Q: The target is the protein component of ribonuclease P from a gammaproteobacterium, and the binder is a nanobody. Which surface does the nanobody cover? Both chains are numbered sequentially from the first residue shown, so these are not standard antibody numbers.
Target sequence: MERPVPGQGYGFPRSHRLASPVEFRFVFEDACRSSDSWLTVLARPNSLAHPRLGLALSRKQIRKAVDRNRIKRLVRESFRLRQAQLGTIDYVVMARTPATSVNSAVLLRALEKHWLILTRRCSGSSSP
Starting nanobody sequence: EVQLVESGGGLVQAGGSLRLSCVASGINADLYYMAWYRQPPGNERDWVATILDEETYYADSVKGRFTVSRDNAKNTLYLQMNSLEPEDTATYYCWDIDDNIWGQGTLVTVSS

Predicted complex (target, then binder):
Amino acid sequence: MERPVPGQGYGFPRSHRLASPVEFRFVFEDACRSSDSWLTVLARPNSLAHPRLGLALSRKQIRKAVDRNRIKRLVRESFRLRQAQLGTIDYVVMARTPATSVNSAVLLRALEKHWLILTRRCSGSSSP
Amino acid sequence: EVQLVESGGGLVQAGGSLRLSCVASGINADLYYMAWYRQPPGNERDWVATILDEETYYADSVKGRFTVSRDNAKNTLYLQMNSLEPEDTATYYCWDIDDNIWGQGTLVTVSS
């Protein structure tokens, strides 16, 4: 019987994160945008071999930490599962207040649509 | 519905300063995810600055000269522009990132 492999978690490594001001600025300089009632996502092609994800959830719009943490977890999970299809693109995800009251399945489907739109829009053209 | 109105543009000499205002109005208007863009005559809109909640970001061409600030009590976003150069001549727009709403713009002309 084979033992489980230690460290086989699917974390969100630092290399796949946008955390510094310089990294967020990179996206803002020339971003594609996709938005609905729950989420706004900005994206910009990078020069790396993998996508990166940044989260920008307002504490004023989404007041409860539990709500922010739920949304962050769903976004990170969706990103991790889709990395092979996300291209070499940096993404910044923002959430609007209605995202706190929508069920997780709906929010995940919305994310899937945003990923699809942005990978198409950003991979072959300059941003608007 | 959110509406954005910029003001404070005008003619100014190189080296001068100007403060632009962007007033947000309407139901659920807020200024937590906002940006400033500018469109030089005959050119595309260029990114100037972004504010996400309490964090601010600037294009290299304006860093150190321009400052974004927000007055929540007046529901107004500001762009303080110092050490203006003729290359800063443009129509300046504020943008509500979440709602994809743009203001009508305010013209800034910097003469030498």

A: It covers a patch with two characters. One side is a helix, where the target's Pro21, Phe24 and Phe28 form a greasy surface edged by Arg25 and Glu29. The other side is strands and a loop, richer in polar and positive groups: Arg33, Ser58, Lys60, Gln61 and Arg96, with Ala56 and Met94 among them. The nanobody's CDR2 lies largely over the helix and reaches the loop, CDR1 meets the loop, and CDR3 runs along the strands. All structures and effects discussed here are computer predictions judged at the binding interface, not laboratory measurements.

Q: Start in CDR2. What does Thr50Leu do?

A: Thr50 rests against the target's Phe28. With the replacement, the modelled interaction gets weaker, and the starting design remains the running best. The prediction does not settle on a reliable placement for this mutant, so there are no new contacts to read. Leucine is greasy, as is Phe28, so simple chemistry does not explain the result.

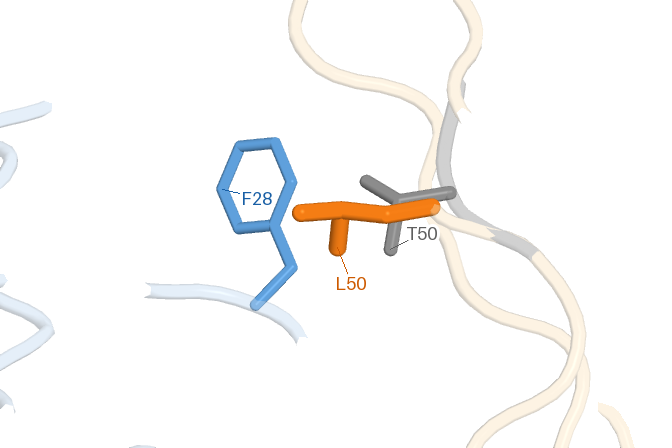
Thr50Leu near the target's Phe28, with the old side chain in gray, the new one in orange and the target in blue. Each close-up shows one of several predicted models, with close polar atoms joined by dashes; the text goes by what most predictions agree on, which may be fewer bonds.

Q: In CDR1, what about Asp30Thr?

A: Asp30 hydrogen-bonds to the target's Gln61. The mutant is predicted to improve binding, and it becomes the running best. Yet Thr30 makes no lasting contact with the target, so the gain comes despite a lost hydrogen bond. The contacts do not explain it.

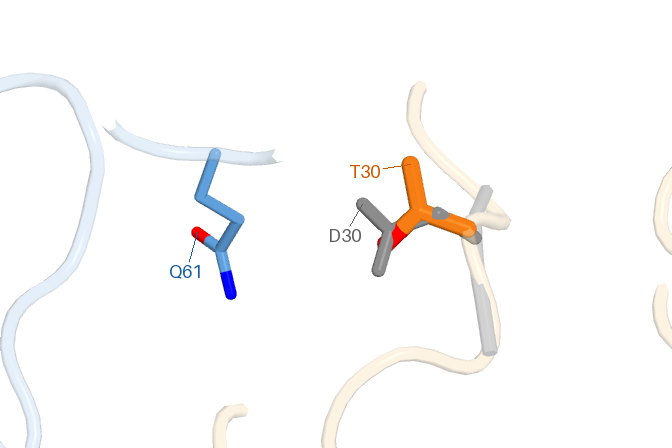
Asp30Thr, with the target's Gln61.

Q: Back in CDR2, consider Tyr57Ser on that background.

A: Tyr57 lies across the helix, touching the target's Pro21, Phe24, Arg25 and Phe28. The modelled interface deteriorates sharply, and Tyr57 stays. No dependable pose emerges for the mutant. A likely reason is size: serine is too small to replace the broad ring over this greasy surface.

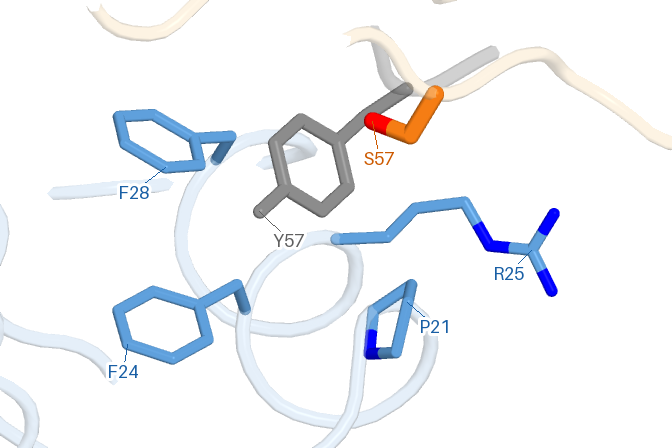
Tyr57Ser, with the target's Pro21, Phe24, Arg25 and Phe28.

Q: In CDR3, what follows from Asn100Val?

A: Asn100 sits against the target's Arg33. This replacement is expected to reduce affinity by a large margin, so it is dropped. Again the model gives no trustworthy placement. Valine is nonpolar, which probably makes it a poor neighbor for a charged arginine.

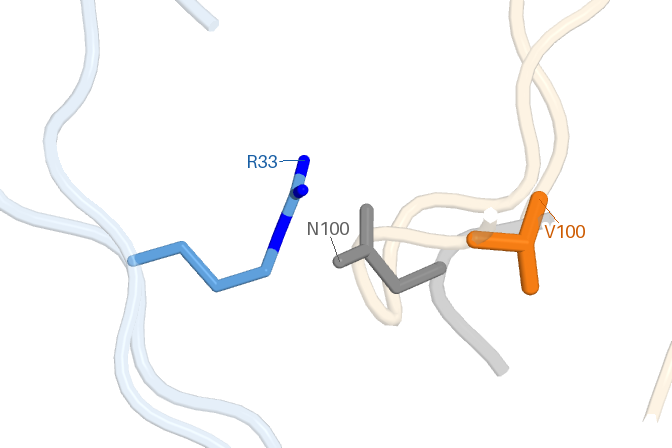
Asn100Val, with the target's Arg33.

Q: And Tyr32Asn in CDR1?

A: Tyr32 covers the target's Lys60 and Gln61. The mutant is predicted to impair binding, and the running best is unchanged. The pose is too uncertain to show what Asn32 touches. Asparagine is smaller and more polar, so it probably offers less surface to lie against the long lysine side chain.

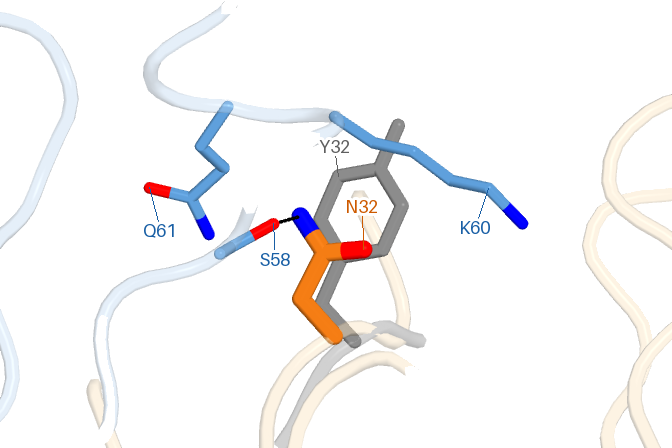
Tyr32Asn, with the target's Ser58, Lys60 and Gln61.

Q: Position 100 again, this time Asn100Asp?

A: The residue being replaced still rests on the target's Arg33. Here the modelled interaction holds about level, so Asn100 is kept. Asp100 stays against Arg33 and adds a salt bridge to it, as opposite charges allow. That extra contact brings no clear predicted benefit.

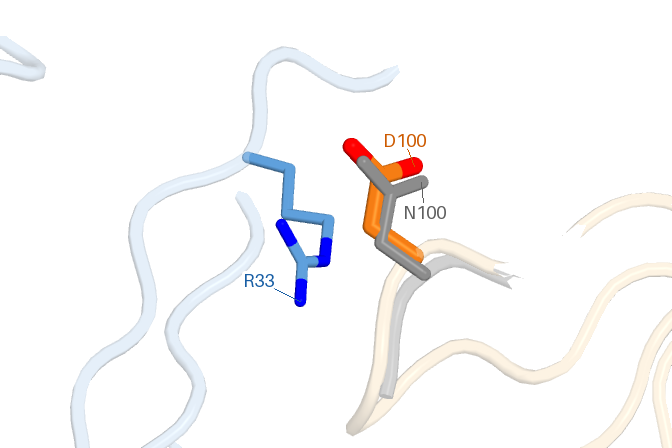
Asn100Asp, with the target's Arg33.

Q: What if position 57 becomes greasy but not aromatic, as in Tyr57Leu?

A: Tyr57 still spans the target's Pro21, Phe24, Arg25 and Phe28. The modelled interface deteriorates, and the tyrosine remains. The mutant has no reliable pose. Leucine is nonpolar but lacks a flat ring, which suggests that greasiness alone is not enough here.

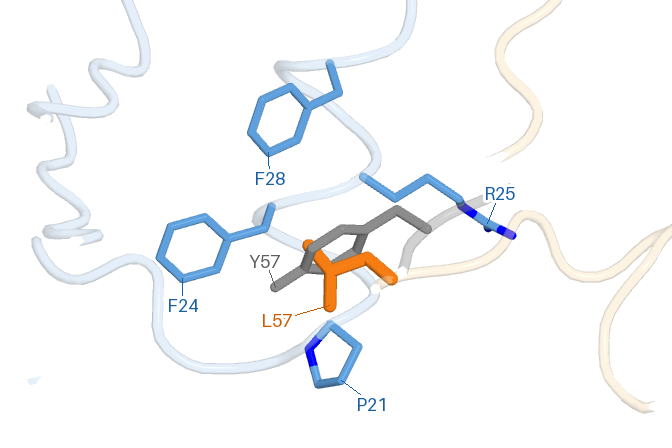
Tyr57Leu, with the target's Pro21, Phe24, Arg25 and Phe28.

Q: In CDR3, how does Asp98Pro fare?

A: Asp98 hydrogen-bonds through its backbone to the target's Arg33, bonds to Thr40 and leans on Arg96. The replacement is expected to enhance affinity greatly, and the running best now carries Thr30 and Pro98. The contacts to Thr40 and Arg96 go, while Pro98 keeps the backbone bond to Arg33 and gains one to Ser35. Elsewhere, the nanobody's Glu54 forms a salt bridge with the target's Lys60. Proline's stiffness may help hold the loop in a suitable shape.

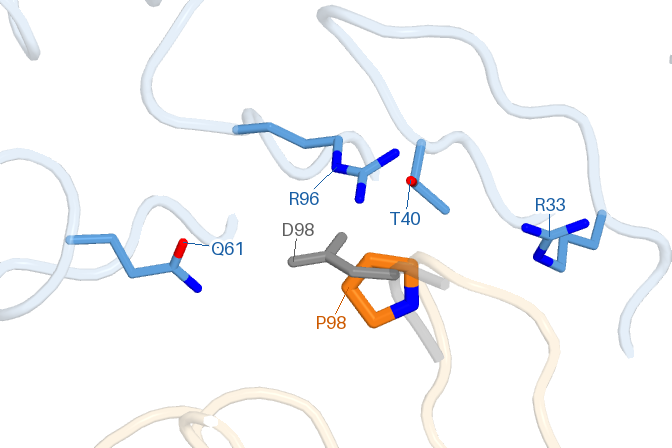
Asp98Pro, with the target's Arg33, Thr40, Gln61 and Arg96.

Q: Would a proline in CDR1 act similarly, as Ala29Pro?

A: Ala29 has no lasting contact with the target. The modelled interaction is essentially unchanged, and Ala29 stays. Pro29 makes no lasting contact either, though Pro98 now touches the target's Arg96. A site this detached from the target probably has little direct influence.

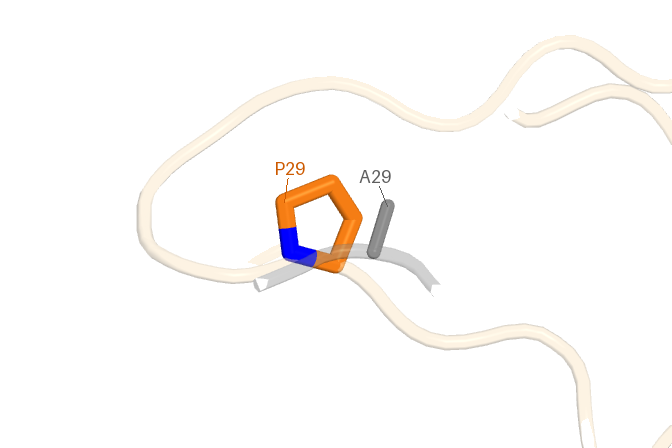
Ala29Pro, with no target residue close enough to be drawn.

Q: Tyr57Phe removes only a hydroxyl. What happens?

A: In the running best, Tyr57 covers the target's Pro21, Phe24 and Phe28. The mutant is predicted to bind about as well, so nothing is carried forward. Phe57 keeps all three contacts, which suggests that the ring matters more than the hydroxyl. One drawback appears nearby: the nanobody's Lys63 comes close to the target's Arg25, and both are positive.

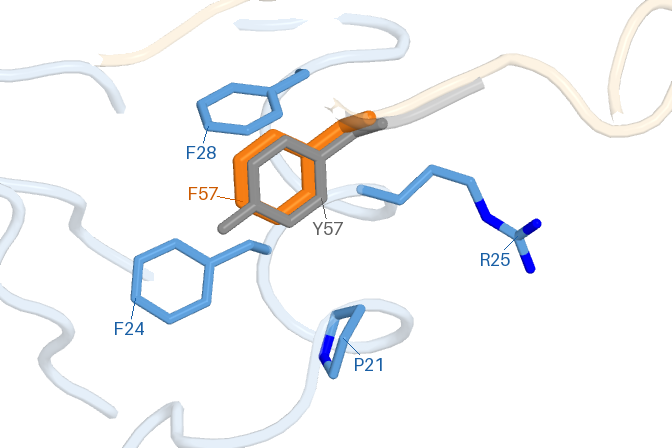
Tyr57Phe, with the target's Pro21, Phe24, Arg25 and Phe28.

Q: Return to position 98 with Pro98Glu.

A: Pro98 holds backbone hydrogen bonds to the target's Arg33 and Ser35. The modelled interface deteriorates, and the proline is retained. Glu98 keeps the bond to Arg33, forms a salt bridge with Arg96 and touches Thr40 and Met94. But the whole pose shifts: Trp47 leaves Phe28 and Glu29, and Thr50 leaves Phe28, while Tyr32, Tyr33 and Tyr37 pick up new contacts. The added salt bridge seemingly does not make up for the lost proline and helix contacts.

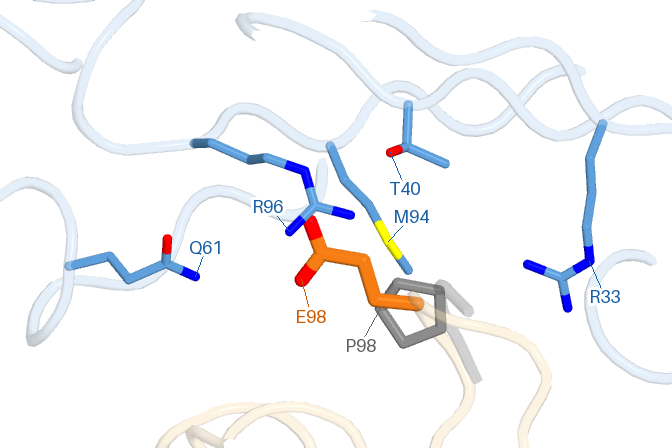
Pro98Glu, with the target's Arg33, Thr40, Gln61, Met94 and Arg96.

Q: What does a long, charged side chain do in Thr50Arg?

A: Thr50 touches the target's Phe28. This mutant is predicted to impair binding severely, and Thr50 stays. It has no dependable pose. A bulky positive group probably suits neither greasy Phe28 nor the nearby positive Arg25.

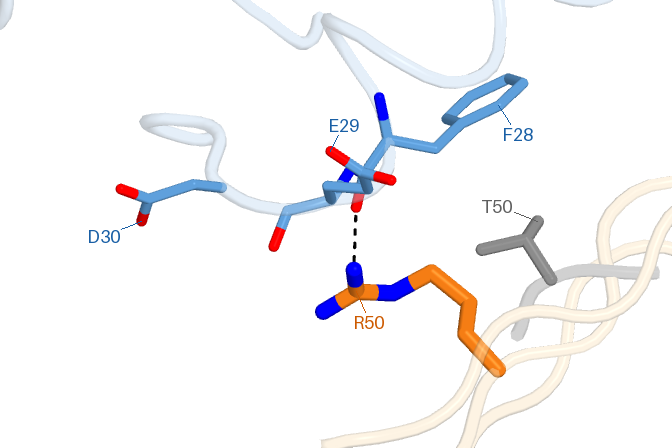
Thr50Arg, with the target's Phe28, Glu29 and Asp30.

Q: In CDR1, what about Tyr33Gly?

A: Tyr33 hydrogen-bonds to the backbone of the target's Ala56 and Ser58 and lies on Ser58 and Met94. The modelled interaction gets weaker, and the running best stands. Gly33 scarcely reaches Met94, as expected without a side chain. Tyr32 moves toward Ser58, Met94 and Ala95 but leaves Lys60, and Glu54 loses its salt bridge there.

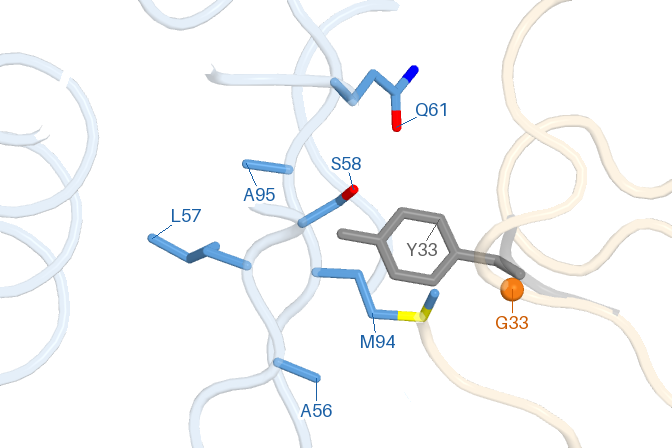
Tyr33Gly, with the target's Ala56, Leu57, Ser58, Gln61, Met94 and Ala95.

Q: Can a polar chain serve at position 57, as in Tyr57Gln?

A: Tyr57 is still spread over the target's Pro21, Phe24 and Phe28. The replacement is expected to reduce affinity heavily, and it is rejected. Gln57 keeps only Pro21. Trp47 also loses Phe28 and Glu29, and Asp60 loses its salt bridge with Arg25; a few new contacts by Tyr33, Ile97 and Pro98 do not compensate. Glutamine's polar, ringless chain is probably a poor match for the two phenylalanines.

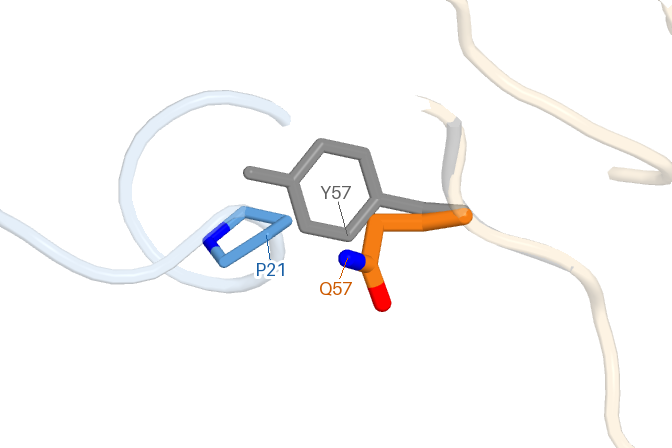
Tyr57Gln, with the target's Pro21.

Q: Next, Asp53Ser in CDR2?

A: Asp53 hydrogen-bonds to the target's Ser58 and to the backbone of Arg59, and also lies against Lys60. The modelled interface deteriorates greatly, so Asp53 remains. Ser53 still touches Ser58 and bonds to the backbone of Leu57, but the other contacts are gone. Serine is shorter and has no negative charge to offer beside Lys60, a plausible cause.

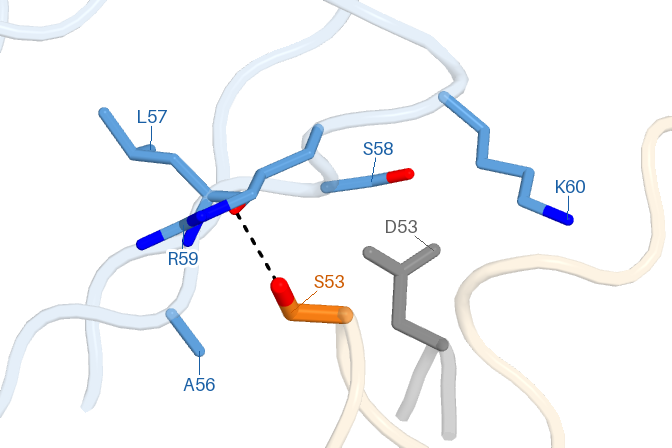
Asp53Ser, with the target's Ala56, Leu57, Ser58, Arg59 and Lys60.

Q: A small change at position 50: Thr50Ser?

A: Thr50 sits on the target's Phe28. Despite the modest edit, the mutant is predicted to bind far less well, and it is not kept. Ser50 still touches Phe28. Serine lacks threonine's methyl group and so offers less greasy surface, but the contacts do not account for so large a drop.

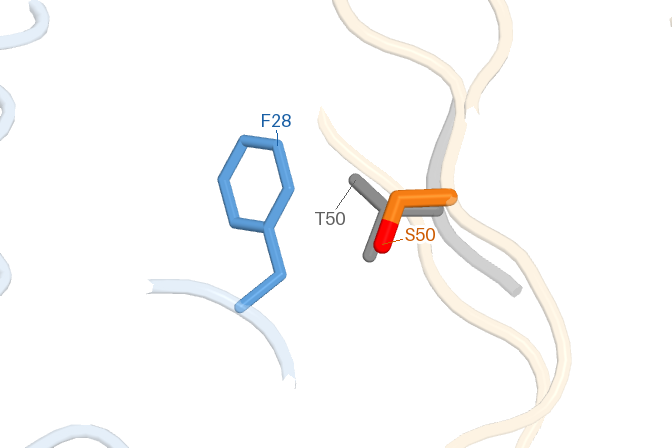
Thr50Ser, with the target's Phe28.

Q: Now Thr50Leu once more, on the background with Thr30 and Pro98?

A: Thr50 makes the same contact with the target's Phe28 as before. This time the modelled interaction gets much stronger, and Leu50 joins the running best. It touches both Pro21 and Phe28, a sensible match of greasy surfaces. The pose shifts too: Tyr33 gains Ala56 and the backbone of Leu57, and Tyr37 bonds to Glu29, while Trp47 leaves Phe28 and Glu29 and Tyr57 leaves Phe24. The same replacement fared worse in the starting design, so its effect depends on the background; whether Thr30, Pro98 or both matter is not separated.

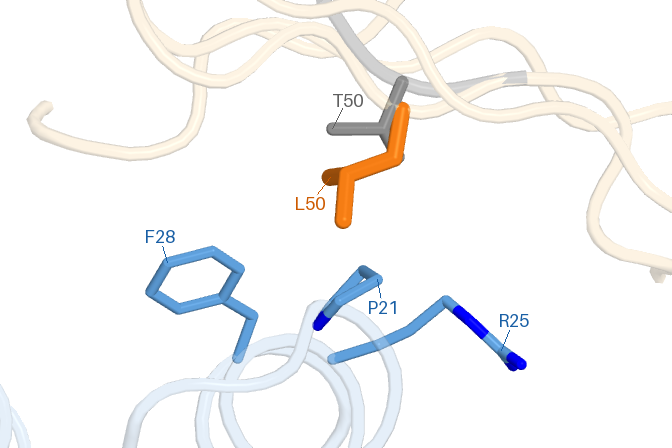
Thr50Leu on the later background, with the target's Pro21, Arg25 and Phe28.

Q: And Tyr32Met on this version?

A: Tyr32 lies on the target's Lys60 and Gln61. The modelled interface stays about as good, so Tyr32 is kept. Met32 touches Ser58 and Lys60 but not Gln61, and Glu54 no longer rests against Lys60. Methionine's long, greasy chain can apparently stand in for the ring here.

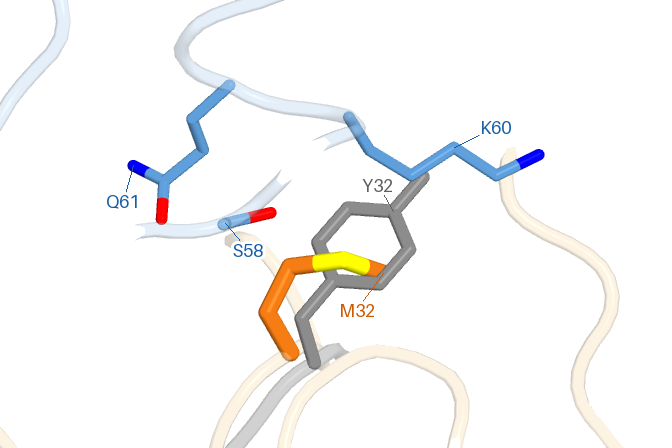
Tyr32Met, with the target's Ser58, Lys60 and Gln61.

Q: Which design is the overall best?

A: It is the starting nanobody with Asp30Thr + Asp98Pro + Thr50Leu, predicted to bind far better than the start.
Final nanobody sequence: EVQLVESGGGLVQAGGSLRLSCVASGINATLYYMAWYRQPPGNERDWVALILDEETYYADSVKGRFTVSRDNAKNTLYLQMNSLEPEDTATYYCWDIPDNIWGQGTLVTVSS

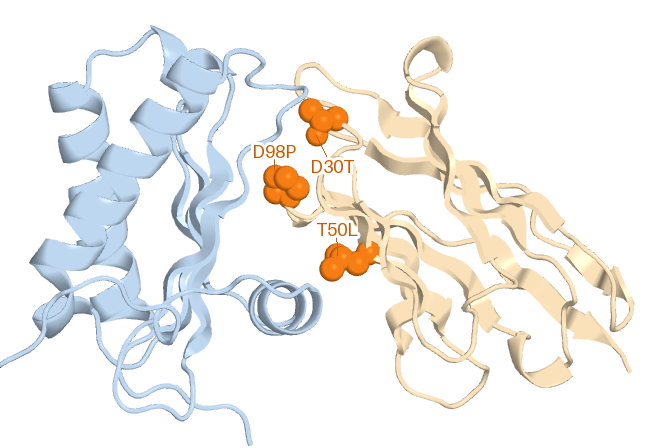
The whole final complex, target in pale blue and nanobody in pale orange, with the side chains that differ from the start as orange spheres.

Q: What, then, does this target want from a binder?

A: Over the helix, the predictions favor an aromatic ring at position 57: Tyr and Phe do equally well, while Ser, Leu and Gln all lose. Position 50 favors Leu against Pro21 and Phe28, but only once Thr30 and Pro98 are present; Arg and Ser are best avoided.

At the loop, they favor Tyr33 over Gly, Asp53 over Ser, and a large side chain at 32, where Tyr and Met serve but Asn does not. Along the strands, they favor Pro98 over Asp or Glu, and polar Asn or Asp at 100, facing Arg33, over Val. Thr30 is preferred to Asp for reasons the contacts leave open, and position 29 seems indifferent between Ala and Pro.

Trp47, Glu54, Trp95, Ile97 and Asp99 also touch the target in the final model, but none has been varied, so their importance is untested. The broader lesson is that an added salt bridge need not bring a predicted gain, and that a replacement which fails on one background may deserve another look on a later one.